Mutational analysis of a minibinder against a carbamoyl phosphate synthase domain

The target was the MGS-like domain of the carbamoyl phosphate synthase large chain from Symbiobacterium thermophilum.

Target sequence: VRVPHRGTVLFTVADRDKAEAMGLARQFSDLGYRIVATTGTARALQACAIPAERVNKVSEGAPAIPDLIRAGKIDLVINTLTRGRDAHRDGFIIRRTAVEHGVPTLTSLDTARAVLTVLSSLREGEEVGISAVQDWV

Starting binder sequence: PTEKELKELVKKIEKSGDKPDKKDLKKLKKYLLELAGKNRSSERLAFKLAIKVAAKYLKEMLEIFSQ

Predicted starting complex, target first:
Amino acid sequence: VRVPHRGTVLFTVADRDKAEAMGLARQFSDLGYRIVATTGTARALQACAIPAERVNKVSEGAPAIPDLIRAGKIDLVINTLTRGRDAHRDGFIIRRTAVEHGVPTLTSLDTARAVLTVLSSLREGEEVGISAVQDWV
Amino acid sequence: PTEKELKELVKKIEKSGDKPDKKDLKKLKKYLLELAGKNRSSERLAFKLAIKVAAKYLKEMLEIFSQ
Repeated sequence: VRVPHRGTVLFTVADRDKAEAMGLARQFSDLGYRIVATTGTARALQACAIPAERVNKVSEGAPAIPDLIRAGKIDLVINTLTRGRDAHRDGFIIRRTAVEHGVPTLTSLDTARAVLTVLSSLREGEEVGISAVQDWV
Repeated sequence: PTEKELKELVKKIEKSGDKPDKKDLKKLKKYLLELAGKNRSSERLAFKLAIKVAAKYLKEMLEIFSQ
């Protein structure tokens, strides 16, 4: 089975953000990204019929999200801030590990939506990738 | 462009502090589009680097890639 051309996106979002995140995750999936998510987010994604693989928080055992980041298996992290000290600590570890390994982390769904606009434009150019049109200008 | 040329342009843009040179961003768009259509390895790199720059210079990238 071939790995998706565009990479893997981790979704780990606060409960209040899950509904909006589902629409964004569908757009990433439509662009050819593989979606991985923490348990609650993965359940929400799967309930919306969005293919998603559940991945472990640090507290849930290895391999956990930081292990996956260190192994180069995650290309973008979408992590919205959750309420509560324990959820904050998990998010901090994920963001720190991502920074250490050069993996972009978005903490706002508005930012993720804007990134999708850029990526959609890039895909559109790829579809006309032999496109002399761009060279005519 | 080569993958090396793309990576070097991205490094230049990332060193721009608050506001990257718009000329560099236009060149980045051109390079990303060319490499995204070339082969599977270049496509993955182009999308990875697009995310990396957009995460840092979102408004500027949105302007260059969107109307």

All structures and binding effects described here, however plausible, were computed and not measured.

Round 1. R40Y and R44I were evaluated together, and their predicted effect on binding was neutral. In binder helix 3, R40 had no steady target contact and R44 only grazed the loop around target H5. Neither replacement engaged the target, although the pose changed. The starting design remained the parent.

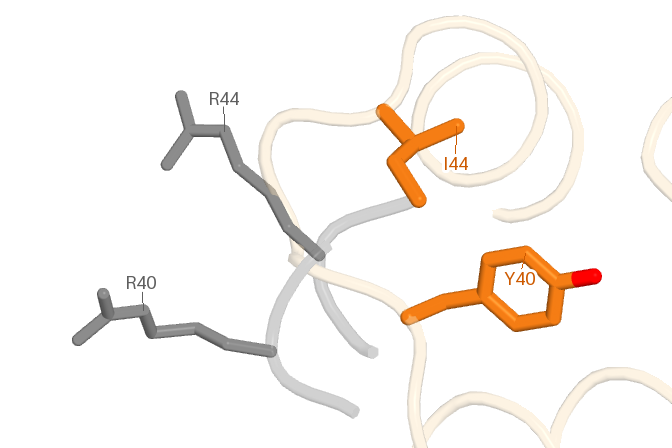
R40Y and R44I, with the old binder laid onto the new pose; old side chains are gray, new ones orange, and target residues, blue elsewhere, are too distant to appear. Here and below, any dashes link polar atoms that lie close in one sampled model; some don't hold up in repeat predictions, and the text doesn't count them.

Round 2. With F47I and L62Y swapped in, the design became a weaker predicted binder. F47 in helix 3 had rested against target R6, L122 and R123, and L62 in helix 4 against target T117. The variant had no reliable pose, leaving the cause unresolved.

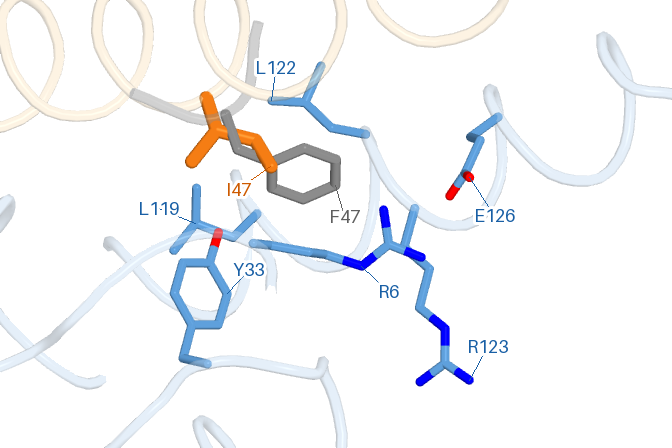
F47I with target R6, L122 and R123.

Round 3. Once I51K, A54G, F65Y and S66A were in the sequence, predicted affinity was far lower. No dependable pose emerged. I51 had occupied a hydrophobic patch formed by target Y33, L76, P104 and L119, where burying a charged lysine would probably be costly. F65 had also been engaged, at target V118 and S121.

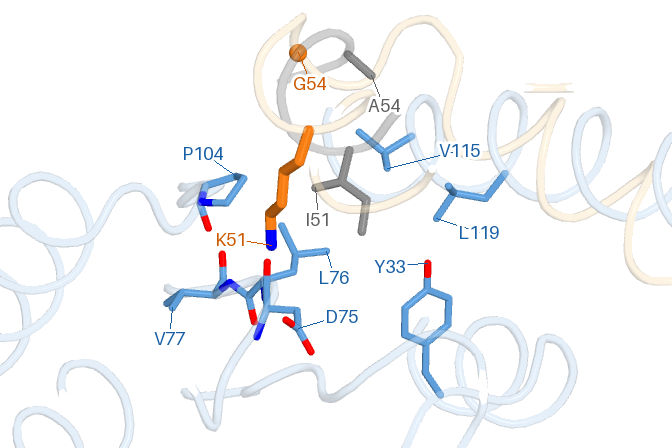
I51K and A54G laid onto the parent's pose, with target L76, P104 and V115.

Round 4. E43K, F47M, A50G and I51K were assessed jointly, and the prediction was strongly unfavorable. Again the binder could not be placed with confidence. Besides charging position 51, the set replaced E43, which had formed a salt bridge with target R6, with a residue likely to repel that arginine.

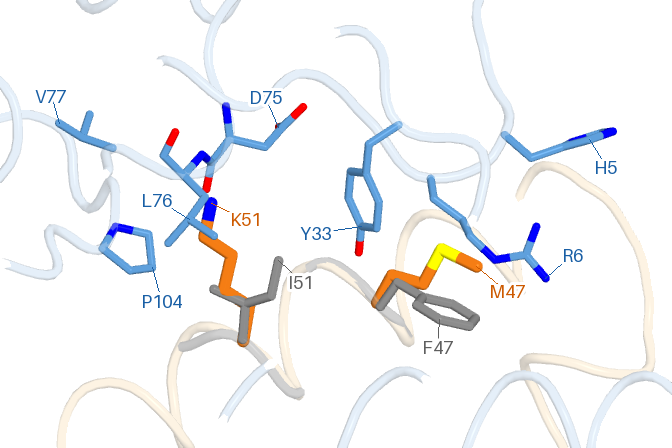
F47M and I51K laid onto the parent's pose, with target R6, Y33 and L76.

Round 5. Introducing R40E and A54T produced a much stronger predicted binder. In helix 3, A54 had only brushed target V115, whereas T54 packed against target A114 and V115. E40 made marginal contact with target H5. The small, branched threonine plausibly filled space that alanine left empty, although it was not tested alone. Contacts shifted elsewhere, with binder L32 gaining target L122 and I51 losing target Y33. This variant became the parent.

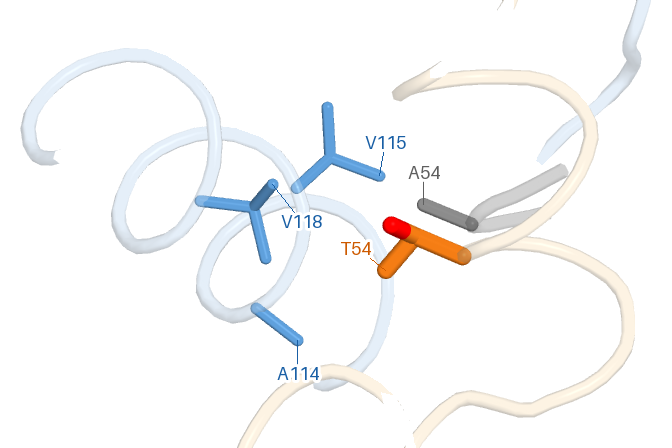
A54T with target A114, V115 and V118.

Round 6. With F47L and K48R in place, predicted affinity was lower. L47 kept target Y33 and L119 and reached D75, but gave up R6 and L122. Unlike the unengaged K48, R48 formed a salt bridge with target D75 and a hydrogen bond to the target I74 backbone. Binder I51, however, lost target L119, and the new polar contacts may not have repaid the lost hydrophobic packing.

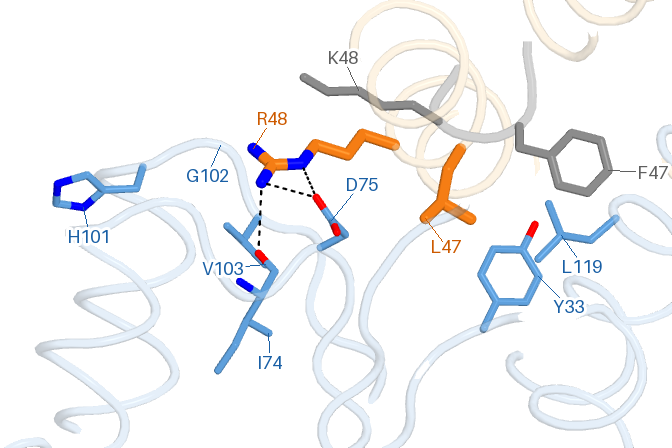
F47L and K48R with target Y33, I74, D75 and L119.

Round 7. K15A, L32M, F47L and L58P were evaluated as a set, and the prediction was favorable. This time L47 retained target R6, L119 and L122, losing only Y33. P58, early in helix 4 where proline is more easily tolerated, kept target T111 but not A114. M32 in helix 2 loosened its contact with target L122, and position 15 stayed outside the interface. The contacts did not explain the gain. All four mutations were carried forward in the new parent.

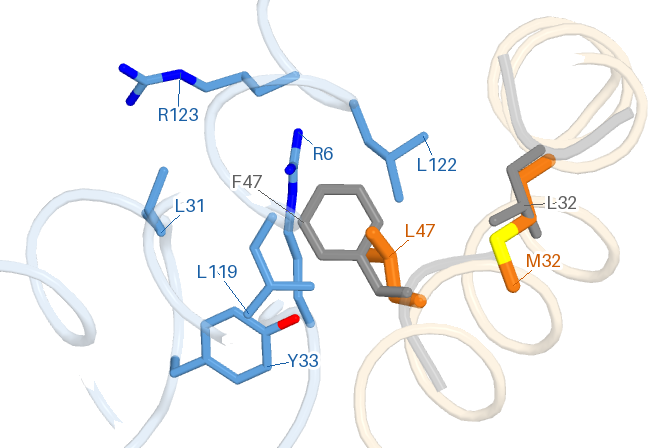
F47L and L32M with target R6, L119 and L122.

Round 8. After T2S and K48R were swapped in, the design was predicted to bind much like the parent. Position 2 made no target contact, and R48 only skimmed target D75, without the salt bridge of round 6. The parent was retained.

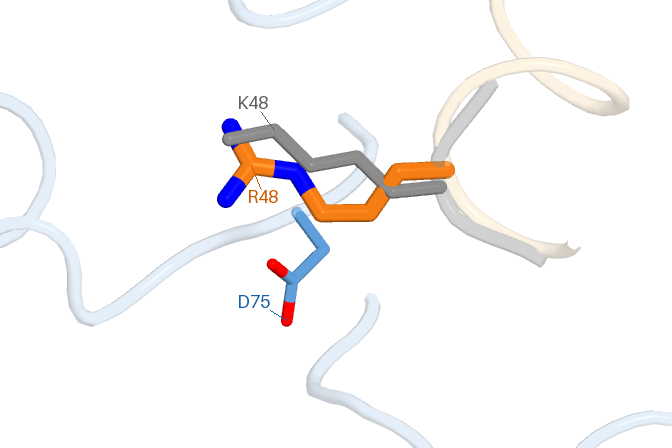
K48R with target D75.

Round 9. Once L47I and M61L were present, modelled affinity fell. I47 kept target R6 but lost L119 and L122, while L61 in helix 4 hardly reached target V118, against which methionine had packed. Both replacements were hydrophobic, suggesting that shape and reach mattered.

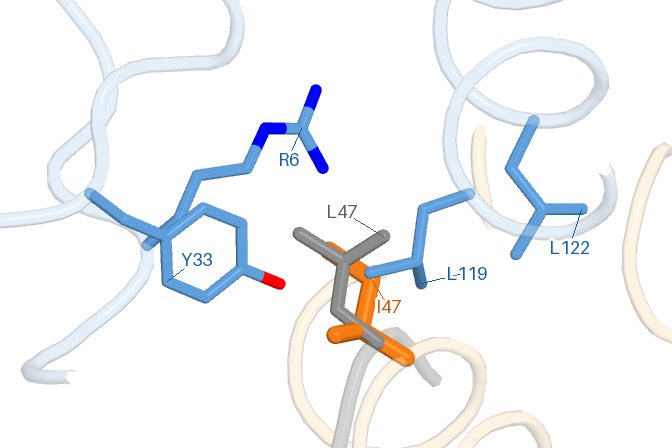
L47I with target R6, L119 and L122.

Round 10. L33F, E34G, R44M and F65L were examined together, with an unfavorable prediction. F33 added target S121 and G125 to its L122 contact, and M44 settled against target H5 and R6. L65 gained target T117 but lost L122 and the backbone hydrogen bond to target S121. That loss, or a helix-weakening glycine at the noncontacting position 34, may have outweighed the additions.

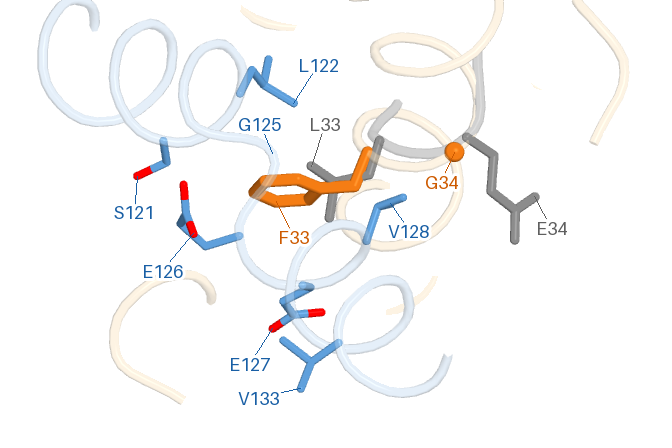
L33F and E34G with target S121, L122 and G125.

Round 11. Substituting L33Q, L47M, I51Q and K52G left a far weaker predicted binder. Q33 and G52 barely reached their former partners, target L122 and P104 respectively, and M47 kept only target L119. Q51 hydrogen-bonded to target Y33 but lost P104. A polar bond was apparently poor compensation for thinner hydrophobic coverage.

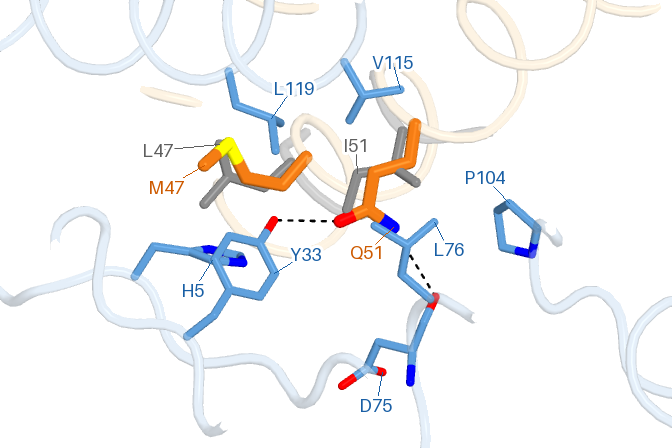
I51Q and L47M with target Y33, L76, P104 and L119.

Round 12. With L33I, E43F, L47G and I51T in the sequence, predicted affinity was lower. F43 traded the salt bridge for packing against target R6, L122, R123 and E126. However, I33 and G47 scarcely touched target L122, and T51 exchanged target L119 for V115. The smaller residues at 47 and 51 probably left target L119 poorly covered.

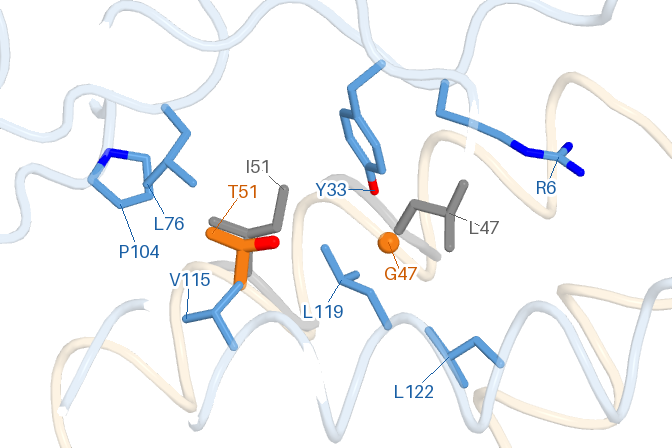
I51T and L47G with target L76, V115, L119 and L122.

Round 13. A36F, E43R, R44K and S66A were evaluated, and the computed effect was unfavorable. F36 in helix 2 made new contacts around target R6 and L122, but binder L47 lost target L122 and P58 lost target T111, suggesting that the ring displaced the binder. R43 replaced the salt bridge with a like charge beside target R6. Positions 44 and 66 lost only faint contacts.

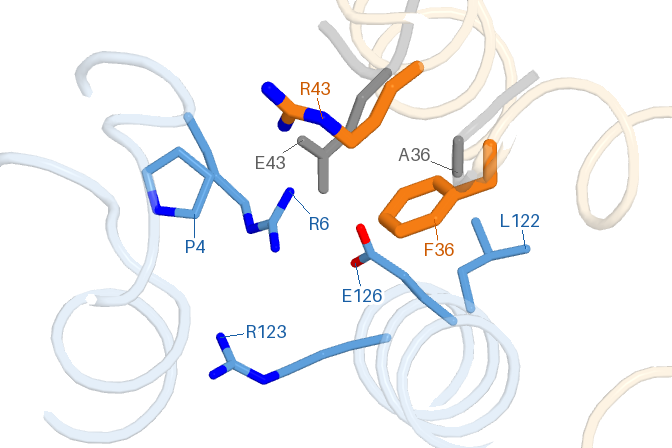
A36F and E43R with target R6, L122 and E126.

Round 14. Swapping in G37W, I51L, M61L and L62M gave a much weaker predicted binder. W37 lay against target G125 and E126 and hydrogen-bonded to the G125 backbone, while M62 preserved the contacts of leucine. L51 lost target L76 and P104, L61 again fell short of target V118, and binder L47 lost target R6 and L122. A gain at the edge seemingly came at the expense of the center.

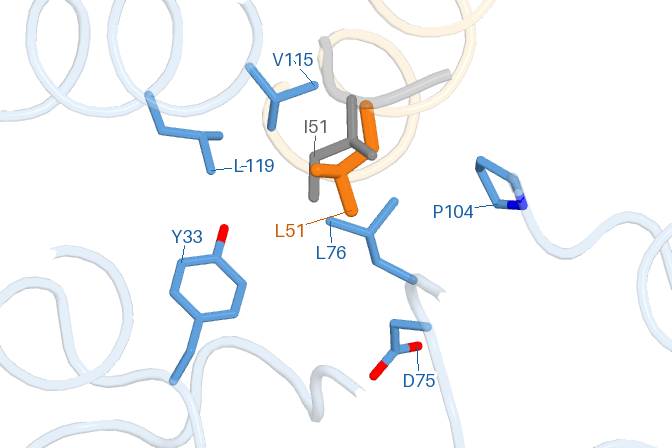
I51L with target L76, P104 and L119.

Round 15. Once M32L, L47F, T54A and P58L had restored the starting residues at those positions, predicted affinity was far lower. F47 and L58 touched more of the target than their predecessors, and position 32 changed little, but A54 lost the threonine's packing on target A114 and V115. This supported a role for T54 without isolating it.

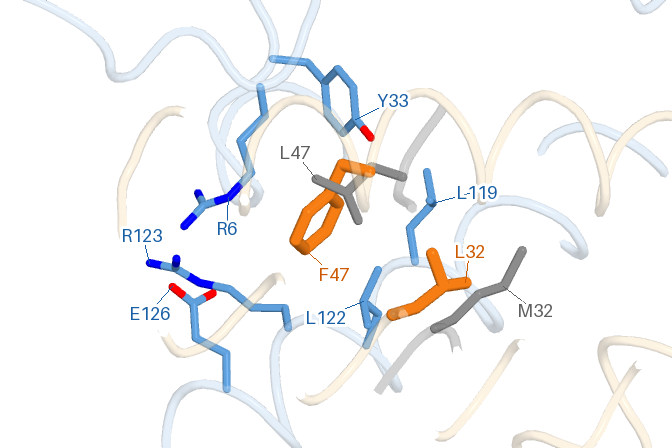
L47F and M32L with target R6, Y33, L122 and R123.

Round 16. K30Y, G37M, A50Y and K52M were assessed, and the prediction was strongly unfavorable. No convincing pose was obtained. A50 had sat just within reach of target V118, L119 and L122, so tyrosine may have been too large there, although the other mutations could also have contributed.

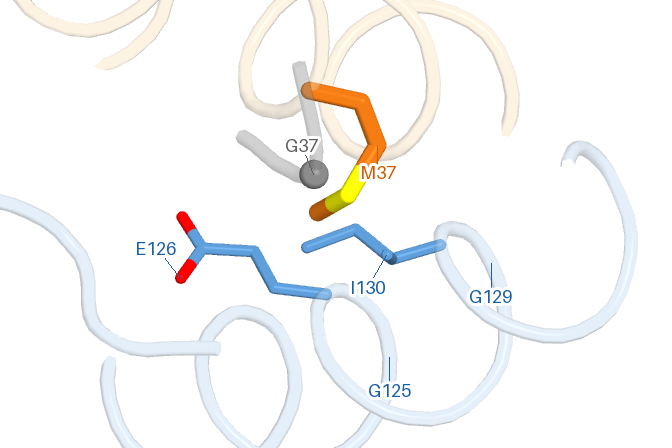
G37M with target G125, E126 and I130.

Round 17. With E3D and A36E introduced, the design ended up a weaker predicted binder. Position 3 made no target contact. E36 formed a salt bridge with target R6 but lay close to the like-charged target E126. Although binder R44 paired with target D75, L47 again lost target L122 and P58 lost target T111. As in round 13, enlarging A36 appeared to disturb packing elsewhere.

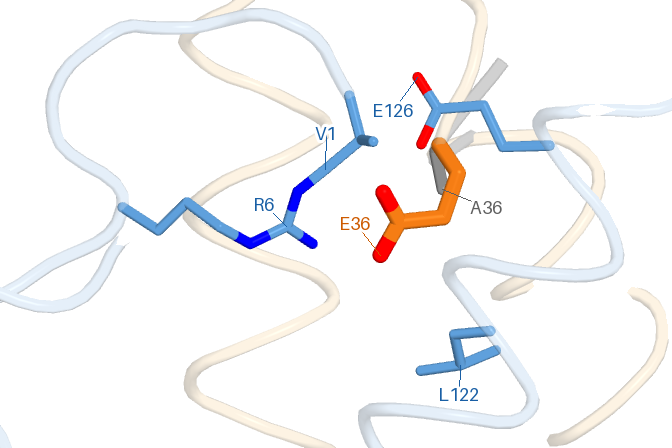
A36E with target R6, L122 and E126.

Round 18. Once E34D, E40I, E43Q and K52N were in the sequence, predicted affinity was essentially unchanged. Q43 gave up the salt bridge to target R6 but replaced an unfavorable charge pairing with a hydrogen bond to target E126, possibly an even trade. N52 still packed on target P104, and positions 34 and 40 remained peripheral. The parent was kept.

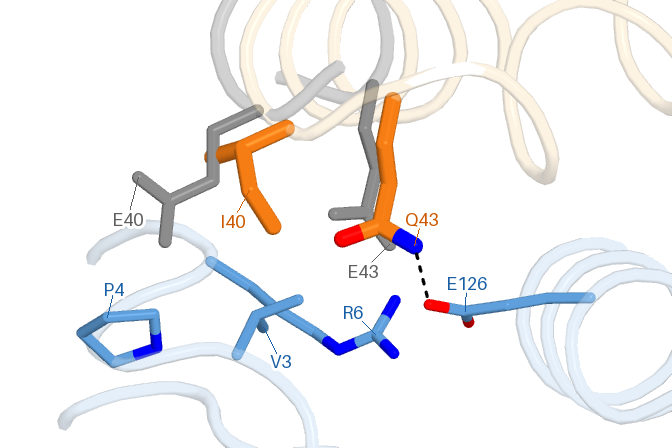
E43Q and E40I with target V3, R6 and E126.

Round 19. M32I, L47F, T54A and A55K were evaluated together, with a strongly unfavorable prediction. The variant lacked a trustworthy pose. As in round 15, it removed T54 and restored F47. It also put a long, charged lysine where A55 had lightly touched target P104, L106 and T111, perhaps causing crowding.

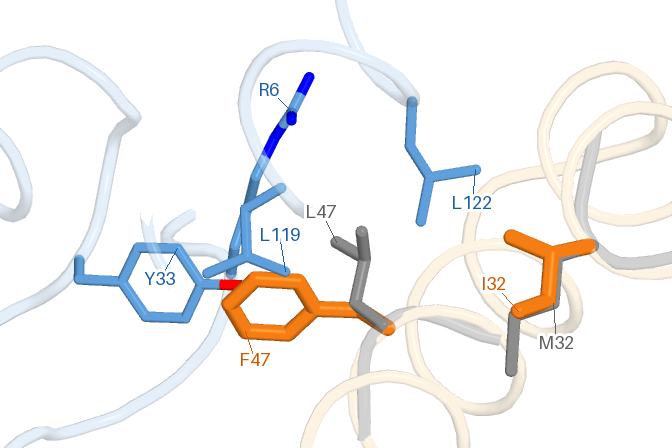
L47F and M32I laid onto the parent's pose, with target R6, L119 and L122.

The best design overall came from round 7 and carried K15A, L32M, R40E, F47L, A54T and L58P. It had a confidently modelled interface and was predicted to bind far better than the starting design.

Final binder sequence: PTEKELKELVKKIEASGDKPDKKDLKKLKKYMLELAGKNESSERLALKLAIKVTAKYPKEMLEIFSQ

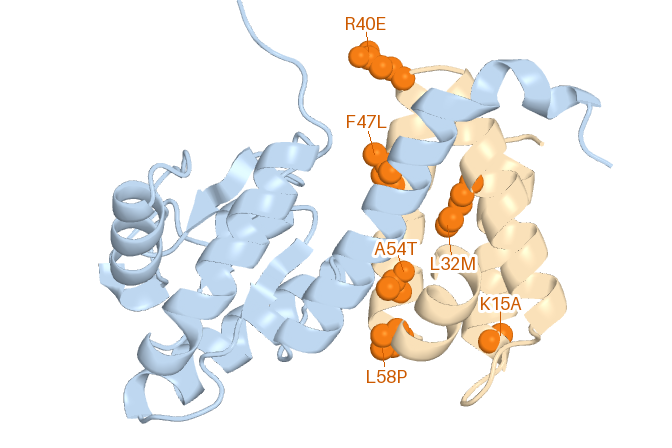
The final complex, with the target pale blue, the binder pale orange and side chains that differ from the start as orange spheres.

The predictions favored closely fitted, mostly hydrophobic side chains on binder helices 3 and 4, although mutations were always combined and individual roles remained inferences. At the center, they favored isoleucine at 51 against target L76, P104 and L119, leucine at 47 against target L119 and L122, and threonine at 54 against target A114 and V115. Binder L33, P58, M61, L62 and F65 extended this cover along the target helix from T111 to L122. Position 43, between target R6 and E126, accommodated glutamate or glutamine. The predictions disfavored sets that put a positive charge at 43, replaced I51, returned 54 to alanine, shortened M61 to leucine, or enlarged the small residues at 36, 37, 50 or 55. New salt bridges and aromatic contacts at the rim brought no predicted gain when central packing was lost.